The target is molybdopterin molybdenumtransferase MoeA from a Planctomycetales bacterium.

Target sequence: MTHDQAKRLFRKAVECLVDEGGPVKERLLIAYASQLSRIAPSELPPKMVSGFDGFQVKLGQDEVVGDRGNAAAEIAKMSDAEASDIARAVFAMFCDLHDIE

Starting nanobody, numbered sequentially: QVQLVESGGGLVQPGGSLRLSCVASGFSSLLLVINWFRQAPGKEREFVAGVNLRNGNAYYADSVKGRFTVSRDDAKNTVYLQMNSLKPEDTGVYYCKRYDYSRNLRLWGQGTQVTVSS

Structure prediction before any mutation:
Amino acid sequence: MTHDQAKRLFRKAVECLVDEGGPVKERLLIAYASQLSRIAPSELPPKMVSGFDGFQVKLGQDEVVGDRGNAAAEIAKMSDAEASDIARAVFAMFCDLHDIE
Amino acid sequence: QVQLVESGGGLVQPGGSLRLSCVASGFSSLLLVINWFRQAPGKEREFVAGVNLRNGNAYYADSVKGRFTVSRDDAKNTVYLQMNSLKPEDTGVYYCKRYDYSRNLRLWGQGTQVTVSS
């Protein structure tokens, strides 16, 4: 499996994060909502699925019965430092997916 | 200094079982992962299995699905790889690798030898 769609979505997510047009929390929300939320775990190499699953649980899923995940609310709770750490994790996963050290 | 230490390797006959251990700490991150890799002589290191240490979800390479199981004992800060129905093709040095994606930290263990032969 070449993982081409996941590679494209991660690349676009990184592009959102490096955009100079706003605060890091806003850029993270755009990167997640427009790109990363569309990646199914099955589209990733098995070695990455555990890390991405944790990321998806943090931002994309709400385990409260009857409620849907709300990335905007989860990101709103973060400090800028926390959002920057999550953005760094997105870049690290992008690098792992593209075999970049 | 933080290190990952693998143990439990050895010599076993085809069809046998082994349980590898990897002592791991630092369960404070949602993005903390332990992966098992193996390397046969003259070959590239390959992914075997992985687990997210926060939620316990485990993932496997196709070549080991149904035969290998990852588990953990939080009281001992240890991740296990239970290897059943072992084949000669499973021979190699087994490594655990700790990933903390939130901090971009990656640590390798020293490896433990597994040999499957008559």
């Amino acid at each position: 499996m070449t993982h081409d769609q996941a590679k494209r979505l991660f690349r676009k997510a990184v592009e959102c994060l490096v955009d100079e047009g706003g605060p890091v929390k806003e850029r993270l929300l755009i990167a997640y909502a427009s790109q990363l939320s569309r990646i199914a775990p099955s589209e990733l190499p098995p070695k990455m699925v555990s890390g991405f699953d944790g990321f998806q649980v943090k931002l994309g899923q709400d385990e409260v019965v009857g409620d849907r995940g709300n990335a905007a609310a989860e990101i709103a709770k973060m400090s800028d430092a926390e959002a920057s750490d999550i953005a760094r994790a997105v870049f690290a996963m992008f690098c792992d997916l593209h075999d970049i050290e | 200094q933080v290190q990952l230490v693998e143990s439990g390797g050895g010599l076993v006959q085809p069809g046998g079982s082994l349980r590898l251990s990897c002592v791991a700490s630092g369960f404070s991150s949602l993005l903390l992962v332990i992966n098992w890799f193996r390397q046969a002589p003259g070959k590239e290191r390959e992914f075997v299995a992985g687990v997210n240490l926060r939620n316990g979800n485990a993932y496997y390479a196709d070549s080991v699905k149904g035969r290998f199981t990852v588990s953990r004992d939080d009281a001992k800060n240890t991740v296990y790889l239970q290897m059943n129905s072992l084949k000669p093709e499973d021979t190699g040095v087994y490594y655990c690798k700790r990933y903390d994606y939130s901090r971009n930290l990656r640590l390798w263990g020293q490896g433990t030898q597994v040999t499957v032969s008559s």

All structures and changes in binding described here are computed predictions, and none has been checked by experiment.

The first trial makes the substitution Y59R in the binder's CDR2, where the tyrosine lies against target V49, S50 and D53 and hydrogen-bonds to D53. The variant comes out behind in the prediction. It has no reliably modelled binding mode. Arginine could pair with an aspartate, but probably cannot replace the flat surface of the ring.

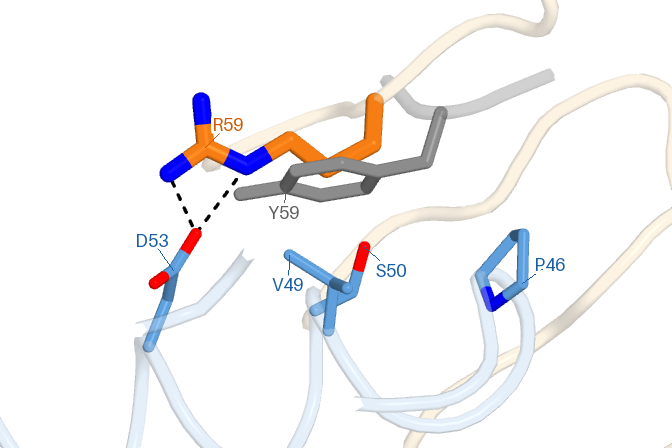
Y59R beside target P46, V49, S50 and D53, with the old side chain gray, the new one orange and target residues blue. In every panel, a dashed line is a polar contact in that particular model; the text follows the consensus of the predictions, so the two can differ.

In CDR3, S102L replaces a serine that only grazes target D85 and A89. The prediction puts it about level with the parent sequence, the best design so far, and it is not kept. Leucine rests against D85, but a nonpolar contact with an acidic residue may be worth little in itself.

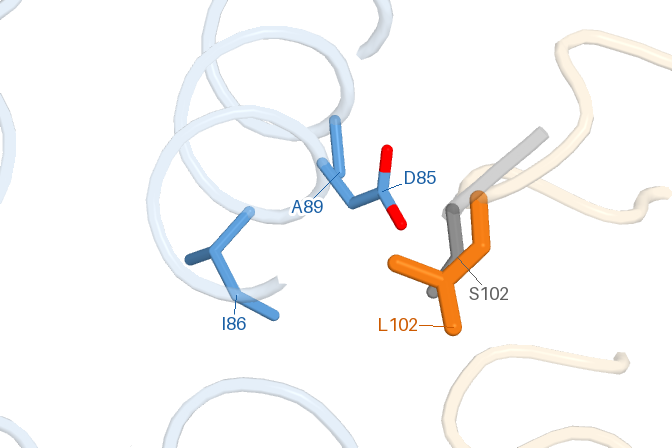
S102L near target D85, I86 and A89.

V33R changes a CDR1 valine that sits against target S50. This variant falls behind the parent sequence. Its placement on the target is uncertain, plausibly because a long, charged side chain does not fit where the compact valine meets the helix.

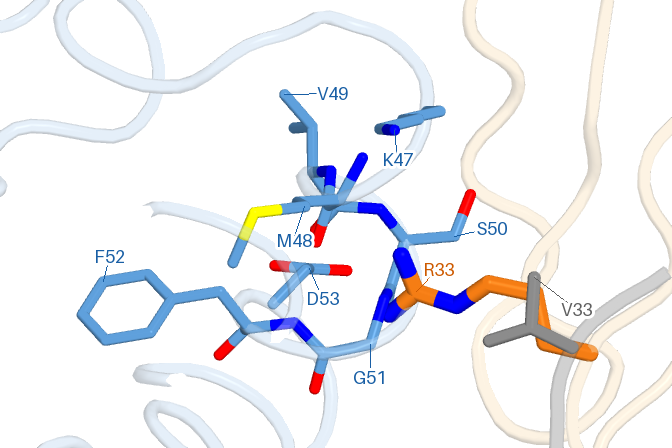
V33R overlaid on the parent's pose, with target K47 through D53.

The next trial, V51L, alters a CDR2 residue in marginal contact with target S50. Leucine comes out behind, and no dependable complex emerges. Its extra length may disturb the way CDR2 sits against the target.

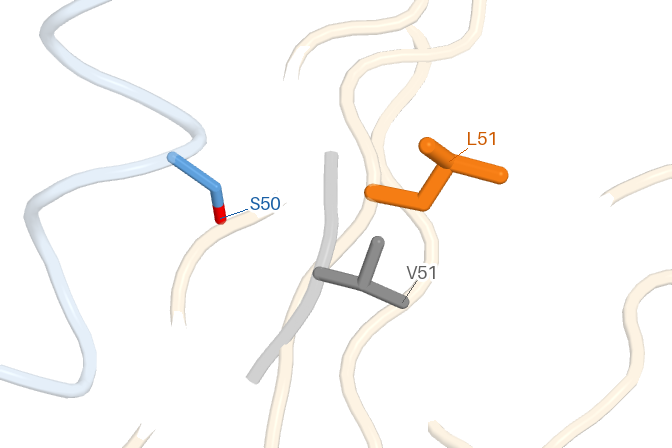
V51L next to target S50.

V51I replaces the same valine, at the edge of target S50, with isoleucine. The parent sequence stays ahead in the prediction. The variant's contacts cannot be assigned, but isoleucine retains valine's β-branching, which points to added size as the likely difficulty.

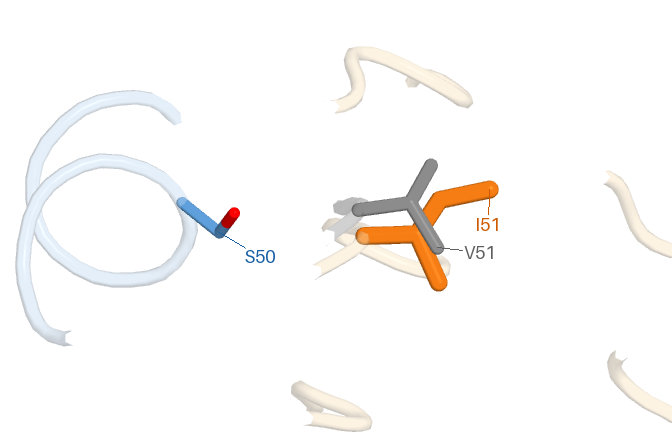
V51I with target S50.

R106K exchanges the CDR3 arginine that forms a salt bridge with target D96 for lysine. The two come out about even, and arginine is retained. Lysine makes no stable target contact, while binder N104 gains one with target A92. That gain may offset the loss, or the bridge may contribute little.

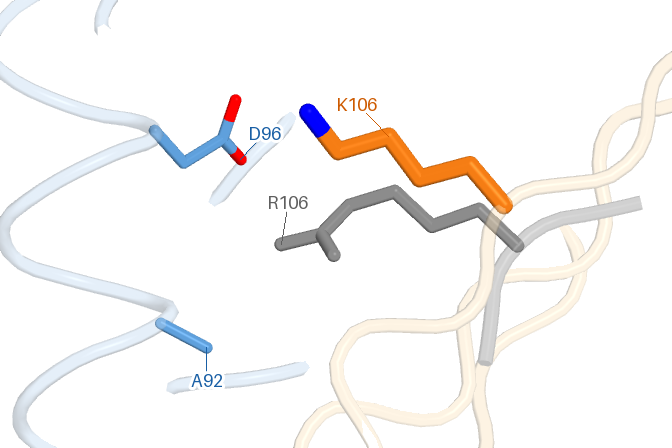
R106K near target A92 and D96.

V51F puts an aromatic ring in place of the binder valine that brushes target S50. The prediction places it behind the parent sequence. No well-defined binding mode is found, consistent with limited room at this position even for a hydrophobic residue.

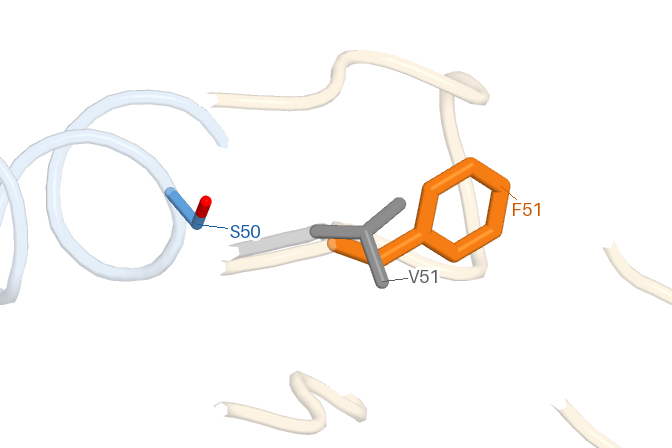
V51F beside target S50.

With V51H, the same lightly contacting valine gives way to a polar ring. This substitution also finishes behind, with its position on the target unresolved. All four replacements are larger than valine, so bulk is a more likely common cause than polarity.

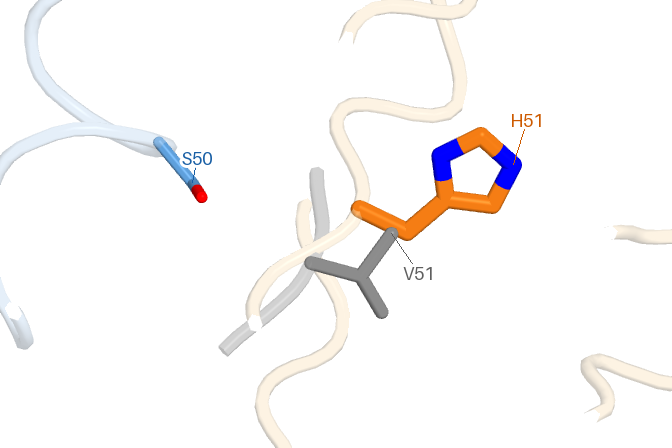
V51H alongside target S50.

G50N adds a side chain to the neighboring binder glycine, which makes only slight contact with target S50. The variant comes out behind and cannot be placed with confidence. Glycine probably allows a close approach to the target helix that asparagine obstructs.

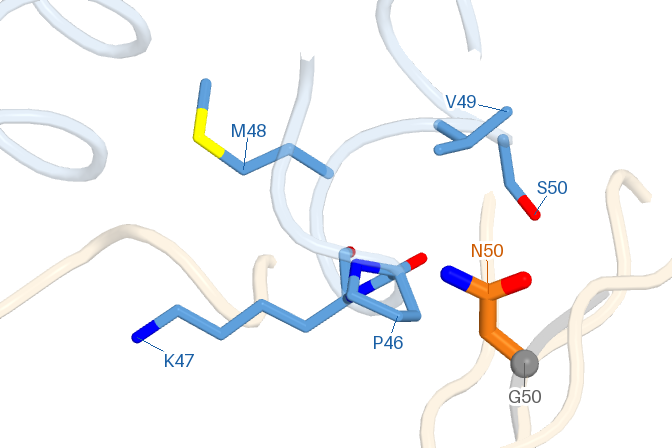
G50N superimposed on the parent's pose, with target P46 through S50.

In CDR3, Y99R replaces a tyrosine that scarcely reaches target D96. It comes out far ahead in the prediction and becomes the parent sequence. R99 forms a salt bridge with D96, which loses its hydrogen bond to binder Y101. The backbone of binder G50 now hydrogen-bonds to target S50, and binder N104 meets target A92. Turning a marginal contact into a charge pair is the likely source of the gain.

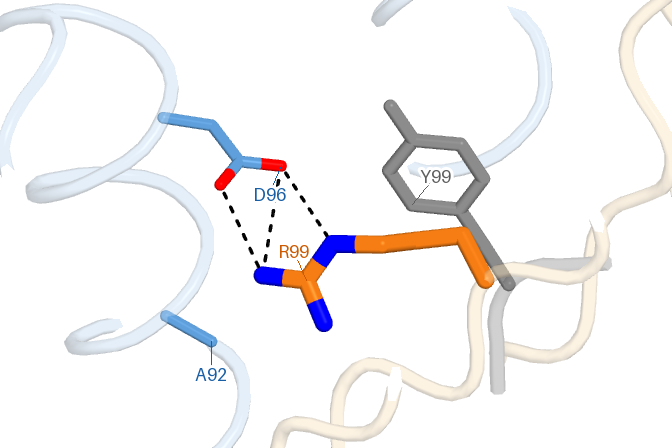
Y99R with target A92 and D96.

Y101E substitutes glutamate for the binder tyrosine that lies across target G51, A89, A92 and M93. The result is far behind the parent sequence, with no trustworthy model of the complex. The substitution probably uncovers a largely nonpolar patch while bringing a negative charge near target D96.

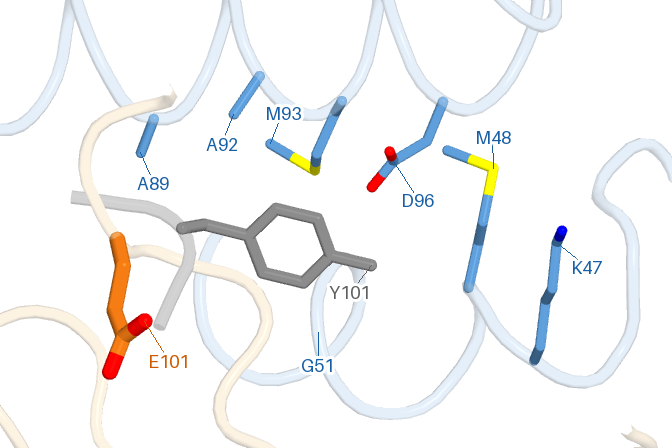
Y101E among target K47, M48, G51, A89, A92, M93 and D96.

N52D changes a CDR2 asparagine that touches target S50 and hydrogen-bonds to its backbone. Aspartate comes out ahead and is carried forward. It only skims target S50 and G54, and binder Y59 loses its hydrogen bond to target D53. CDR3, however, gains hydrogen bonds from R99 to the target A92 backbone, from Y101 to target D96, and between the S102 backbone and target R88. The benefit may therefore come from a small repositioning of the binder.

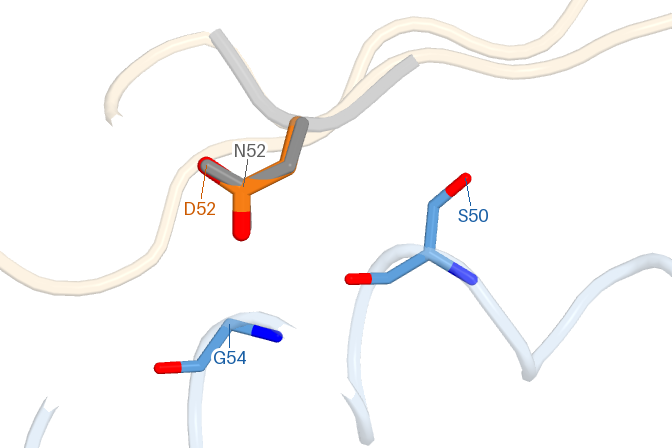
N52D near target S50 and G54.

L31F enlarges a CDR1 leucine that rests on target G54 and F55. In the prediction it lands behind the parent sequence. Phenylalanine keeps those contacts and also reaches target K58, I86 and A89, while binder R106 gains a salt bridge with target E101. The contacts do not explain the result, and a broader footprint is evidently no guarantee of improvement.

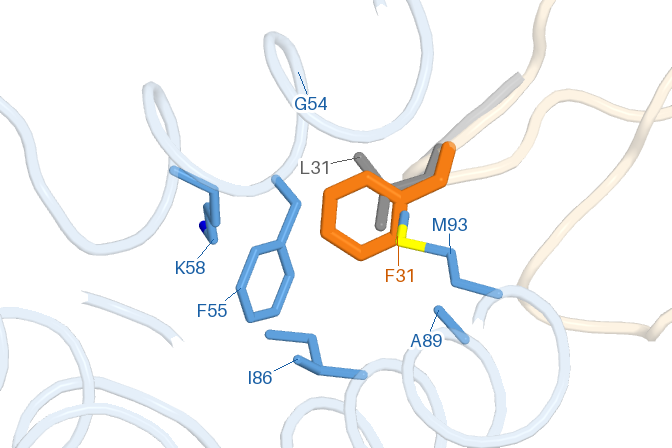
L31F with target G54, F55, K58, I86, A89 and M93.

R106K is tried again on the current parent sequence, where the arginine pairs with target D96, hydrogen-bonds to the target I100 backbone and touches target E101. Neither version comes out clearly ahead, so arginine stays. Lysine forms salt bridges with D96 and E101, and binder Y59 regains its hydrogen bond to target D53. Either positive side chain appears to suit this acidic region.

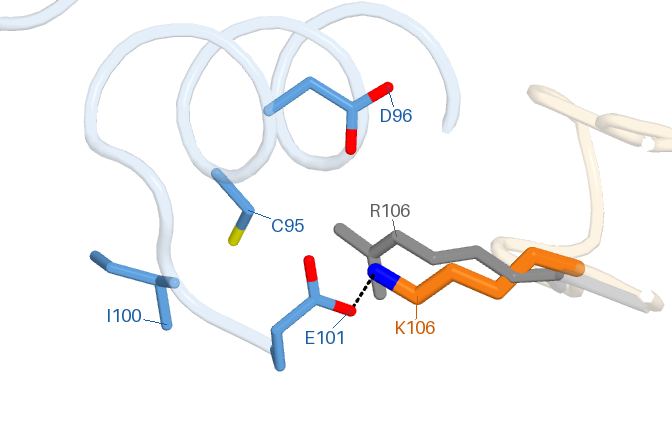
R106K beside target C95, D96, I100 and E101.

S102I replaces the binder serine whose backbone now hydrogen-bonds to target R88. The variant moves ahead in the prediction and becomes the parent sequence. Isoleucine leans on target D85, and the R88 bond is no longer seen. Leucine reached D85 without benefit, so β-branching may help by steadying the loop, although the two were tested in different parent sequences.

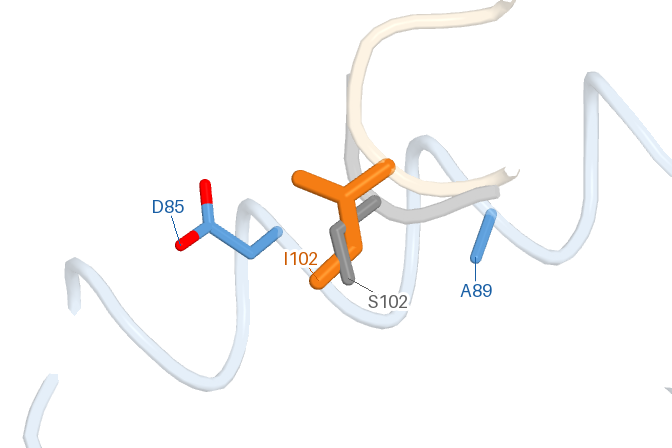
S102I next to target D85 and A89.

V33N introduces an amide where the binder valine contacts target S50. It comes out far behind, and its interface cannot be modelled reliably. Together with V33R, this suggests that the site needs a compact, nonpolar side chain.

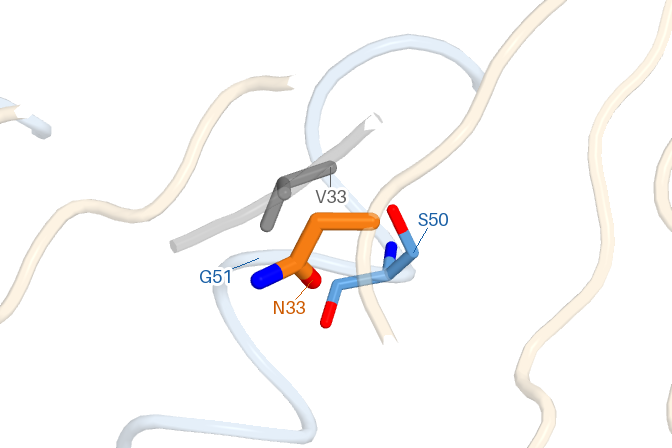
V33N near target S50 and G51.

D52N restores the original binder asparagine in place of the aspartate that lightly touches target S50 and G54. The reversion falls behind, so D52 is kept. The hydrogen bond to the S50 backbone returns, as does that between binder Y59 and target D53. Binder R99 and R106, meanwhile, lose their bonds to the backbones of target A92 and I100. This supports the inference that aspartate acts indirectly, through the seating of CDR3.

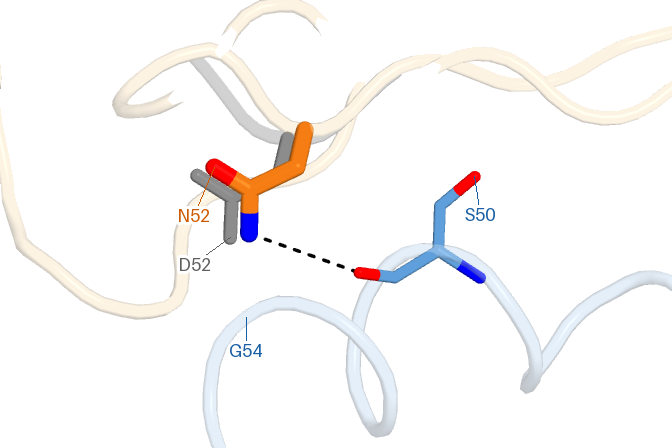
D52N with target S50 and G54.

I102H swaps the CDR3 isoleucine lying against target D85 for histidine. The prediction leaves it far behind the parent sequence, without a settled binding mode. Because serine and leucine are both tolerated here, the shape of the ring may be the problem more than polarity alone.

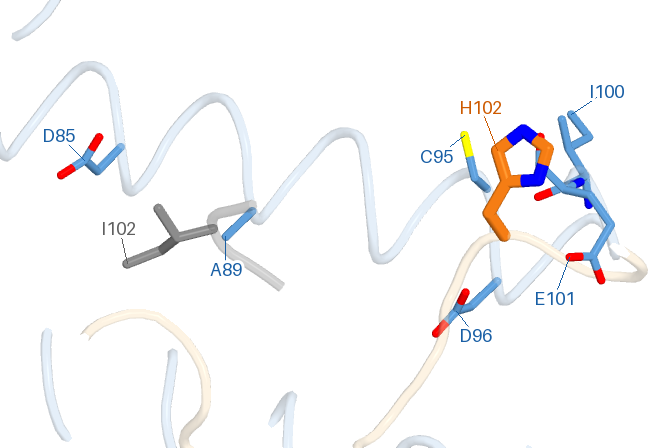
I102H overlaid on the parent's pose, with target D85, A89, C95, D96, I100 and E101.

The best design carries N52D, Y99R and S102I. It comes out far ahead of the starting nanobody in the prediction, and its interface is modelled with confidence.

Final sequence: QVQLVESGGGLVQPGGSLRLSCVASGFSSLLLVINWFRQAPGKEREFVAGVDLRNGNAYYADSVKGRFTVSRDDAKNTVYLQMNSLKPEDTGVYYCKRRDYIRNLRLWGQGTQVTVSS

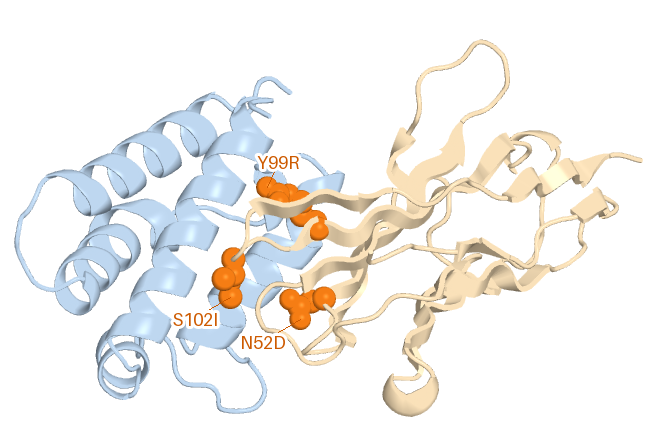
The final complex, with the target pale blue, the binder pale orange and side chains that differ from the start as orange spheres.

The predictions favor a binder that meets this helical surface with positive charge at target D96 and a ring over the adjacent nonpolar patch. In CDR3, that means arginine at 99, which gives the largest gain, and tyrosine at 101 across target G51, A89, A92 and M93. Isoleucine is favored at binder position 102, beside target D85, while arginine and lysine serve about equally at 106.

Around target S50, the predictions favor small binder residues, namely V33, G50 and V51, with aspartate at 52 and tyrosine at 59. Leucine is preferred to phenylalanine at binder position 31. The modelled interface also includes binder N35, F37 and F47 against target K47, binder N55 and N57 bonding to target D53, and binder L30 on target K58, although no trial tests these positions. The changes to avoid in the binder are added bulk at 50 or 51, polar or long side chains at 33, charged replacements for Y59 or Y101, and histidine at 102.